The starting design was a 119-residue nanobody, modelled against a patch of strands and loops on its target, UniProt protein A3DCH1. All structures and effects on binding described here were a prediction model's estimates, not measurements.

Target sequence: NDLLYERTFDEGLCFPWHTCEDSGGKCDFAVVDVPGEPGNKAFRLTVIDKGQNKWSVQMRHRGITLEQGHTYTVRFTIWSDKSCRVYAKIGQMGEPYTEYWNNNWNPFNLTPGQKLTVEQNFTMNYPTDDTCEFTFHLGGELAAGTPYYVYLDDVSLYDP

Starting nanobody: QLQLVESGGGLVQPGGSLRLSCEASGFTFSDYSMYWYRQAPGKQRELVAFISSSGSTTYADSVKGRFTISRDNAKNTVYLQMNSLRPEDTAIYYCAKDRSTREGQEEYWGKGTPVTVSS

Here is the predicted structure of the unmutated complex.
Amino acid sequence: NDLLYERTFDEGLCFPWHTCEDSGGKCDFAVVDVPGEPGNKAFRLTVIDKGQNKWSVQMRHRGITLEQGHTYTVRFTIWSDKSCRVYAKIGQMGEPYTEYWNNNWNPFNLTPGQKLTVEQNFTMNYPTDDTCEFTFHLGGELAAGTPYYVYLDDVSLYDP
Amino acid sequence: QLQLVESGGGLVQPGGSLRLSCEASGFTFSDYSMYWYRQAPGKQRELVAFISSSGSTTYADSVKGRFTISRDNAKNTVYLQMNSLRPEDTAIYYCAKDRSTREGQEEYWGKGTPVTVSS
Repeated sequence: NDLLYERTFDEGLCFPWHTCEDSGGKCDFAVVDVPGEPGNKAFRLTVIDKGQNKWSVQMRHRGITLEQGHTYTVRFTIWSDKSCRVYAKIGQMGEPYTEYWNNNWNPFNLTPGQKLTVEQNFTMNYPTDDTCEFTFHLGGELAAGTPYYVYLDDVSLYDP
Repeated sequence: QLQLVESGGGLVQPGGSLRLSCEASGFTFSDYSMYWYRQAPGKQRELVAFISSSGSTTYADSVKGRFTISRDNAKNTVYLQMNSLRPEDTAIYYCAKDRSTREGQEEYWGKGTPVTVSS
């Protein structure tokens, strides 16, 4: 069972994936063909202004419930046309903003021309929480020189 | 001072159309993404449509092809054009303004405008 409604983007749809623009951050999105991969599409974020903070530019999927005691598999493929960082996390959409998975607080480094595929497990040790989101922060010090693209594809939050 | 005021709801027959408006004040409207949500009696609130500050949109499957979100930054207004209305579209419709996951309130909501689709 996968907790994400939209995972491959191959039908040209991205709902409920959307963006956040905060504290001077500016971005936009589209579902685009992946060059050299017939039939494959990806969510493309355009980072237009990095804003003040890491969270000022986001792409995210909300409407997630994490059940206590469950072990989840997080998987995604992400890449960019510039050297930048991305801070990925799964956690609460509001106060106190508890992060249940965040790659041990480490952003991922993206290198132009290289797709990064991430696959990790985590166990929900907190009480069941229906206020969760899967989000990618791309603003502030994480950003490259704007404008540039970040692509997300084959994203999954699997509950065996 | 921040305000979101929805209007344009009402009673309409199946197959009909309505245009909802949400007039915003108290913030720089052109810098923010906007949402339309709806909540039917006894149901949880659901996202219907999203529009970025640059005008890119996404829609719930249940309304795609029938509803269109748009914005007019000169008028500080976001719209929801609802065509081919069905009884299951009956709900209170709210516009919302996004906030980051780190900076307090998640979303700011208007008071809503009721839509009833009924013979």

Residues are numbered sequentially along each chain. The nanobody's first two binding loops, CDR1 and CDR2, lay mainly over the strands. Its Ser33 and Ser53 hydrogen-bonded to target Glu21, Ser52 and Ser56 to target Asp28, and Tyr35 to target Arg60, while its Phe50 covered target His18, Thr19 and Phe29. The framework met target Tyr5, Leu13 and Phe15. In CDR3, Asp98 and Glu107 formed salt bridges with target Arg60 and Arg62, respectively, and Glu103 rested on target Trp55.

Each trial made one mutation in the baseline, the best nanobody up to that point.

## Trial 1: Glu106Tyr

Glu106Tyr, in CDR3, was far inferior to the starting design by the score. The glutamate had only grazed target Met93 and Gly94, yet with tyrosine the complex could not be modelled reliably. Such faint contacts did not explain so large a loss.

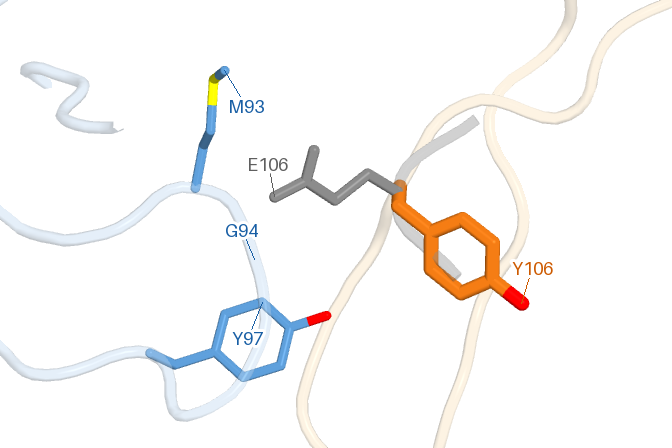
Glu106Tyr beside target Met93, Gly94 and Tyr97, with the old side chain gray, the new one orange and target residues blue. Dashes in these pictures mark polar contacts in a single prediction; the text counts only contacts that most of the models share.

## Trial 2: Ser33Tyr

With Ser33Tyr in CDR1, the modelled interface deteriorated sharply. Serine had hydrogen-bonded to target Glu21, and the mutant had no dependable placement. Tyrosine also carries a hydroxyl, but its ring probably held that group too far out to serve.

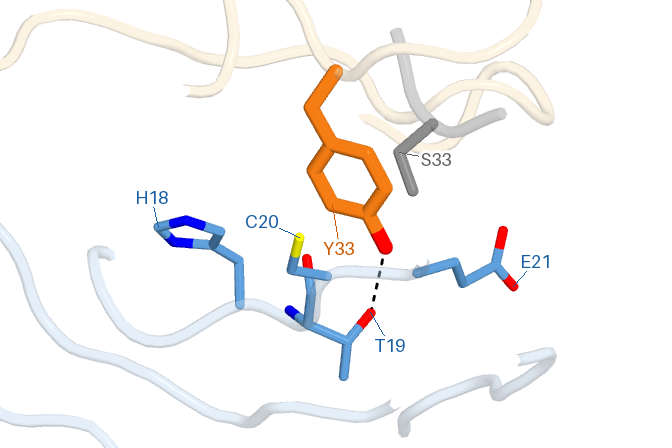
Ser33Tyr with target His18, Thr19, Cys20 and Glu21.

## Trial 3: Arg102Ser

The CDR3 mutation Arg102Ser was probably inferior by the score. Arginine had brushed target Trp55 and Tyr97, whereas serine found no lasting partner. The backbone of binder Gln105 gained a hydrogen bond to target Tyr97, but the starting design remained the baseline.

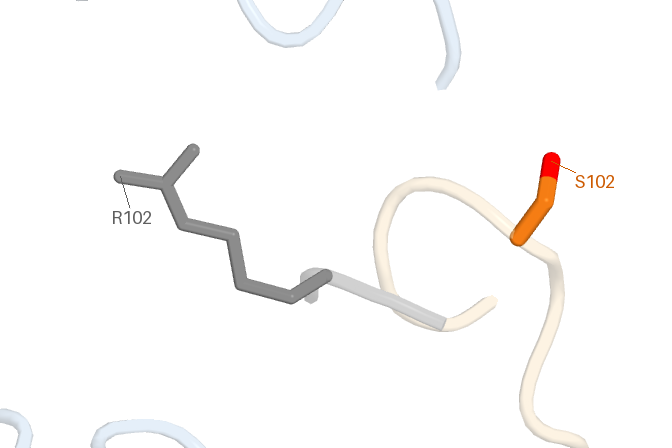
Arg102Ser, with the old binder overlaid on the new pose.

## Trial 4: Arg102Pro

Arg102Pro improved the modelled interface and entered the baseline. Proline made no persistent contact itself, but binder Gln105 gained hydrogen bonds to target Gln58 and Arg60, while binder Glu103 came near the similarly charged target Glu95. Since serine had not helped, the benefit plausibly came from proline's ring shaping the loop rather than from removing arginine.

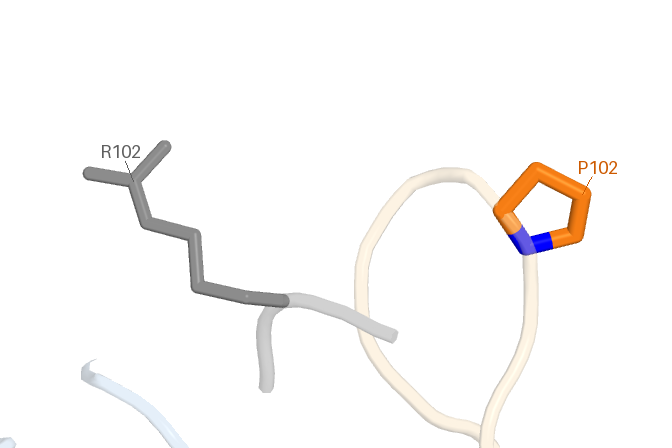
Arg102Pro, with the old binder overlaid on the new pose.

## Trial 5: Ser56Glu

Ser56Glu, in CDR2, was greatly inferior to this baseline by the score. Serine had hydrogen-bonded to target Asp28 and lain against Phe29; with glutamate, the nanobody's position became uncertain. A longer, negative side chain was probably a poor neighbor for the aspartate.

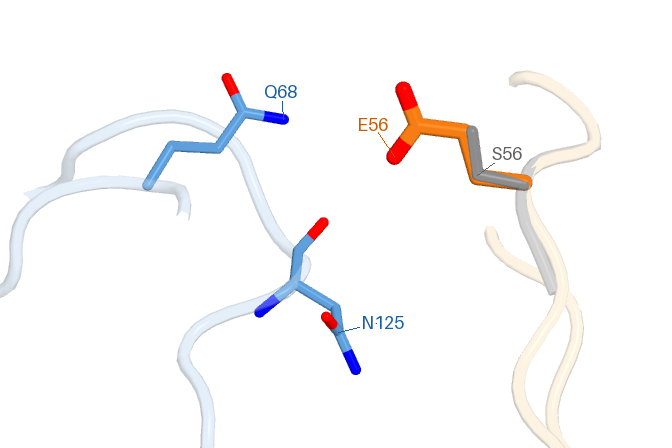
Ser56Glu with target Gln68 and Asn125, the old binder superimposed on the new pose.

## Trial 6: Gly104Lys

Gly104Lys made the modelled interface deteriorate severely. This CDR3 glycine had lightly touched target Trp55 and Tyr97, and no convincing complex emerged with lysine. The loop may have needed glycine's small size or backbone freedom.

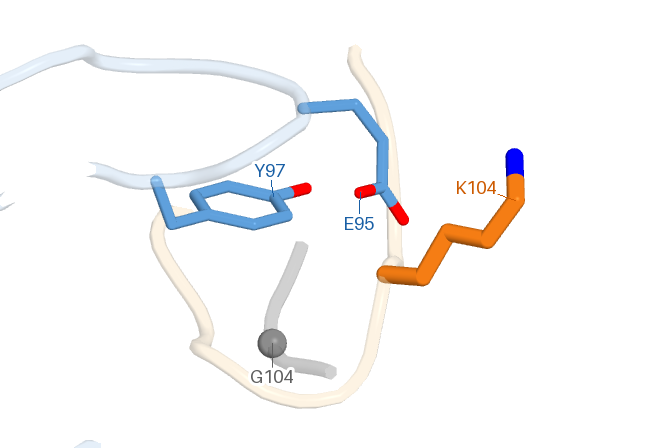
Gly104Lys with target Glu95 and Tyr97, the old binder superimposed on the new pose.

## Trial 7: Glu103Trp

Glu103Trp was superior by the score and joined Pro102 in the baseline. At this CDR3 position, both residues leaned on target Tyr97, but glutamate also put a negative charge near target Glu95. Tryptophan presumably relieved that repulsion while offering the tyrosine a broad aromatic surface.

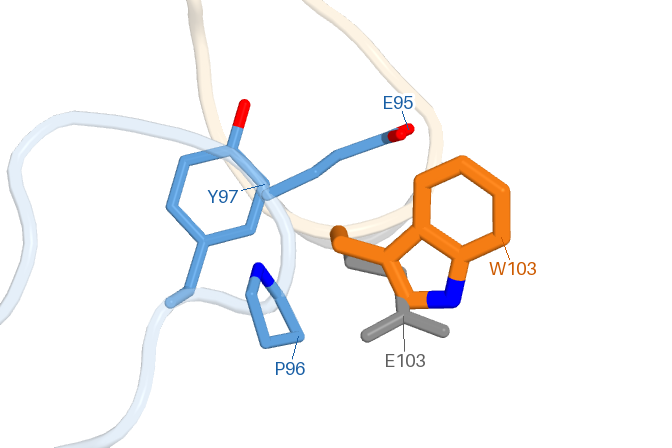
Glu103Trp with target Glu95, Pro96 and Tyr97.

## Trial 8: Gln105Asp

After Gln105Asp in CDR3, the modelled interface deteriorated greatly. Glutamine had hydrogen-bonded to target Gln58 and Arg60 and, through its backbone, to Tyr97. The mutant could not be placed with confidence. Although an arginine lay nearby, aspartate may have been too short to pair with it, leaving a charge unsatisfied.

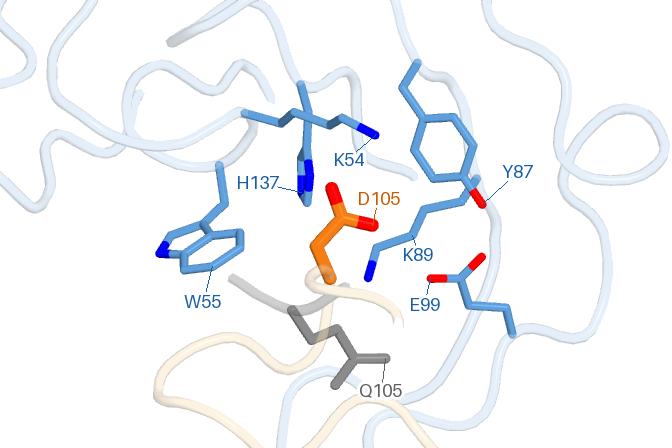
Gln105Asp with target Lys54, Trp55, Tyr87, Lys89, Glu99 and His137, the old binder superimposed on the new pose.

## Trial 9: Asp98Gln

By the score, Asp98Gln was far inferior. The CDR3 aspartate had rested against target Cys20 and formed a salt bridge with Arg60. Neutral glutamine could not supply that charge pairing, a likely reason why no reliable arrangement was found.

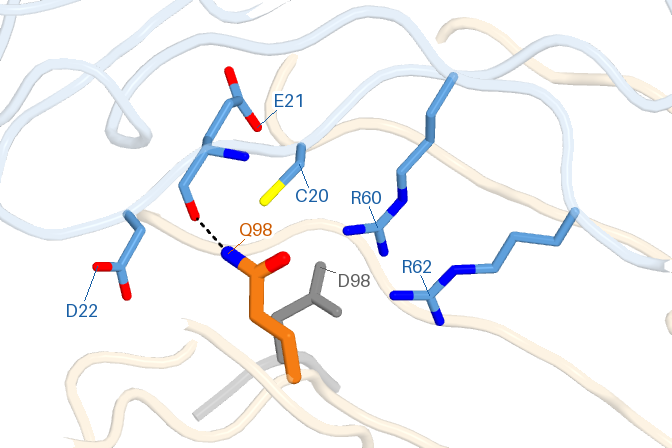
Asp98Gln with target Cys20, Glu21, Asp22, Arg60 and Arg62.

## Trial 10: Thr58Lys

Thr58Lys, in CDR2, caused a large deterioration in the modelled interface. Threonine had hydrogen-bonded to the backbone of target Phe15 and nestled against Phe29. Long, charged lysine probably could not reproduce this close fit, and the binding geometry was left in doubt.

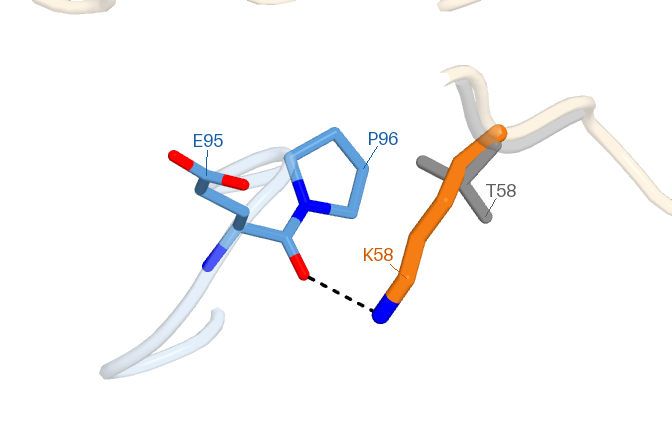
Thr58Lys with target Glu95 and Pro96, the old binder superimposed on the new pose.

## Trial 11: Gln105Thr

With Gln105Thr the modelled interface improved, and the mutation was carried forward alongside Pro102 and Trp103. Threonine gave up the hydrogen bonds to target Gln58 and Arg60, kept the backbone bond to Tyr97 and settled against Asp22. Glutamine's side-chain bonds were thus dispensable. A compact, neutral residue seemed to suit the site, where aspartate might have been repelled by target Asp22.

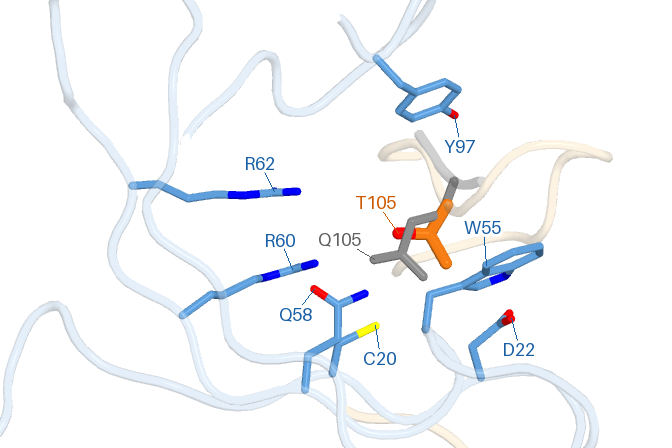
Gln105Thr with target Cys20, Asp22, Trp55, Gln58, Arg60, Arg62 and Tyr97.

## Trial 12: Ser100Met

Ser100Met, in CDR3, proved far inferior by the score. Hydrogen bonds to target Asp22 and Ser23 gave way to packing against Cys20, Asp22 and Trp55. Gains elsewhere included a salt bridge from binder Asp98 to target Arg62, but binder Thr58 lost its bond to target Phe15, and binder Thr105 left target Asp22. The new contacts apparently did not repay the disruption.

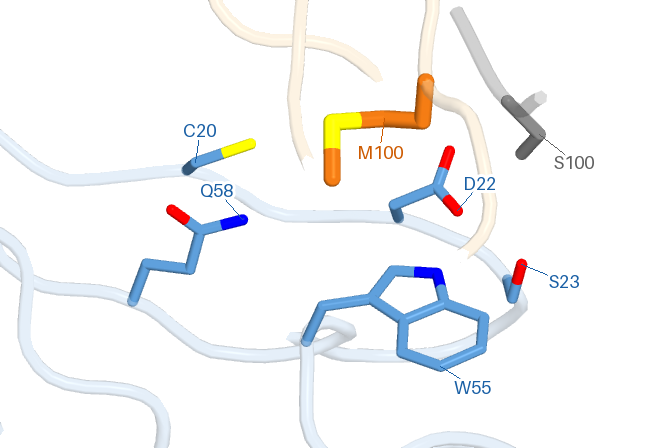
Ser100Met with target Cys20, Asp22, Ser23, Trp55 and Gln58.

## Trial 13: Thr101Trp

Thr101Trp led the modelled interface to deteriorate steeply. The CDR3 threonine had hydrogen-bonded to target Tyr97, and the mutant yielded no trustworthy complex. Tryptophan removed the hydroxyl and may have crowded a tyrosine already contacted by binder Trp103.

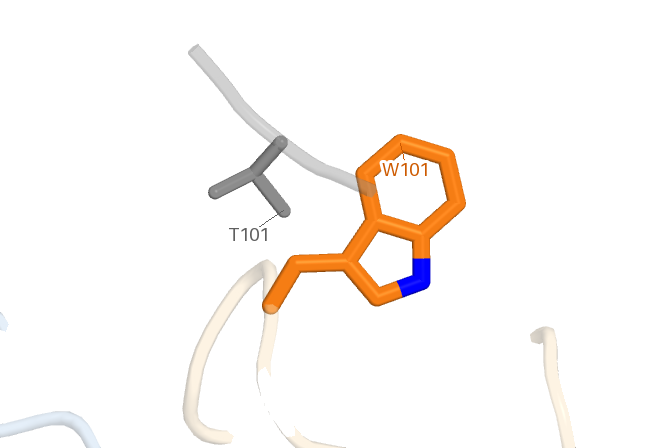
Thr101Trp, with the old binder overlaid on the new pose.

## Trial 14: Ser56Trp

Ser56Trp was inferior by the score, and by a wide margin. Like glutamate, tryptophan replaced the hydroxyl serving target Asp28 and left the docking uncertain. Because it was neutral, charge alone could not explain both results; this CDR2 site probably required a small hydrogen-bond donor.

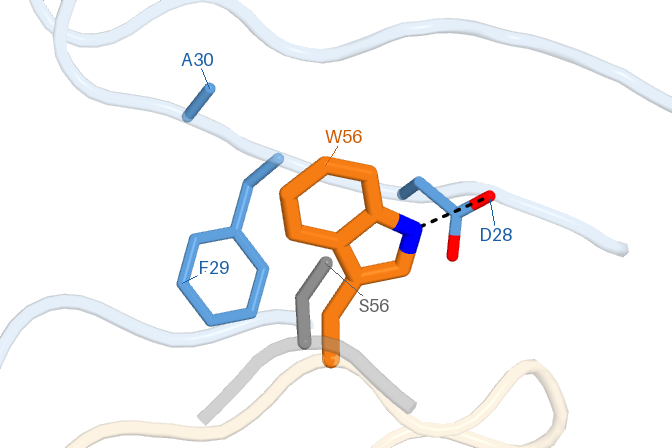
Ser56Trp with target Asp28, Phe29 and Ala30.

## Trial 15: Pro102Met

Pro102Met left the score essentially unchanged, so proline stayed. Both residues merely skimmed target Trp55. Any loop shaping by proline was apparently either matched by methionine or unnecessary once binder Trp103 and Thr105 were present.

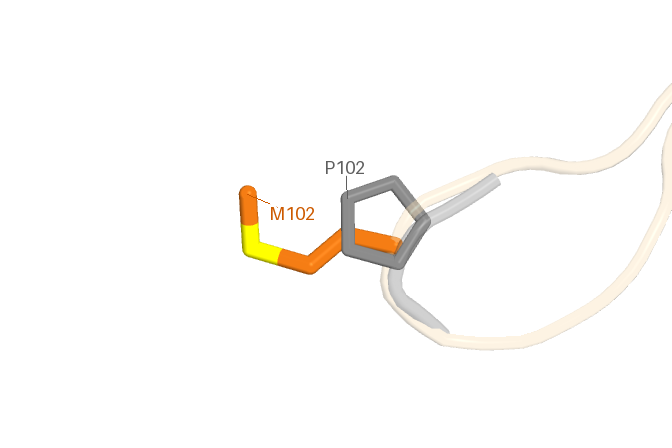
A close-up of Pro102Met.

## The final design

The best variant combined Arg102Pro, Glu103Trp and Gln105Thr. It was far superior to the start by the score, and its interface was predicted with confidence.

Final nanobody: QLQLVESGGGLVQPGGSLRLSCEASGFTFSDYSMYWYRQAPGKQRELVAFISSSGSTTYADSVKGRFTISRDNAKNTVYLQMNSLRPEDTAIYYCAKDRSTPWGTEEYWGKGTPVTVSS

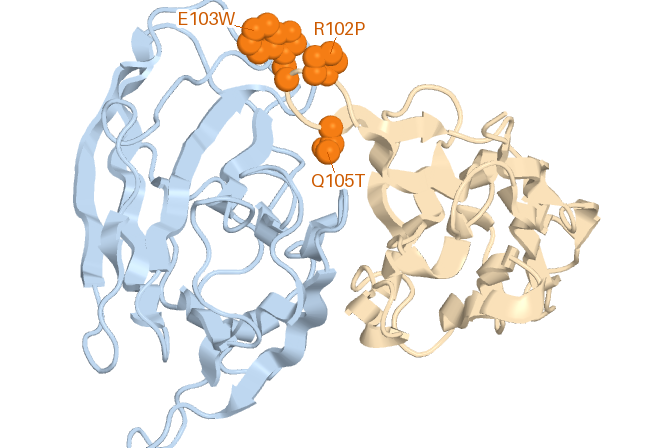
The final complex, with the target pale blue, the binder pale orange and side chains that differ from the start as orange spheres.

The predictions favored short polar binder residues where hydrogen bonds were made at close range: Ser33 at target Glu21, Ser56 at Asp28, Thr58 at the Phe15 backbone, Ser100 at Asp22 and Ser23, and Thr101 at Tyr97. They also favored an acid at binder position 98, facing target Arg60. Binder Tyr35, Phe50 and Glu107 retained their contacts but were never varied.

In the middle of CDR3, the preferred pattern was proline at 102 (methionine did about as well in the final background), an aromatic side chain at 103 against target Tyr97, glycine at 104, whose backbone hydrogen-bonded to target Trp55, and a compact neutral residue at 105. The predictions argued against enlarging the small contact residues, putting tyrosine in place of binder Glu106, or setting acids beside target Asp22, Asp28 or Glu95.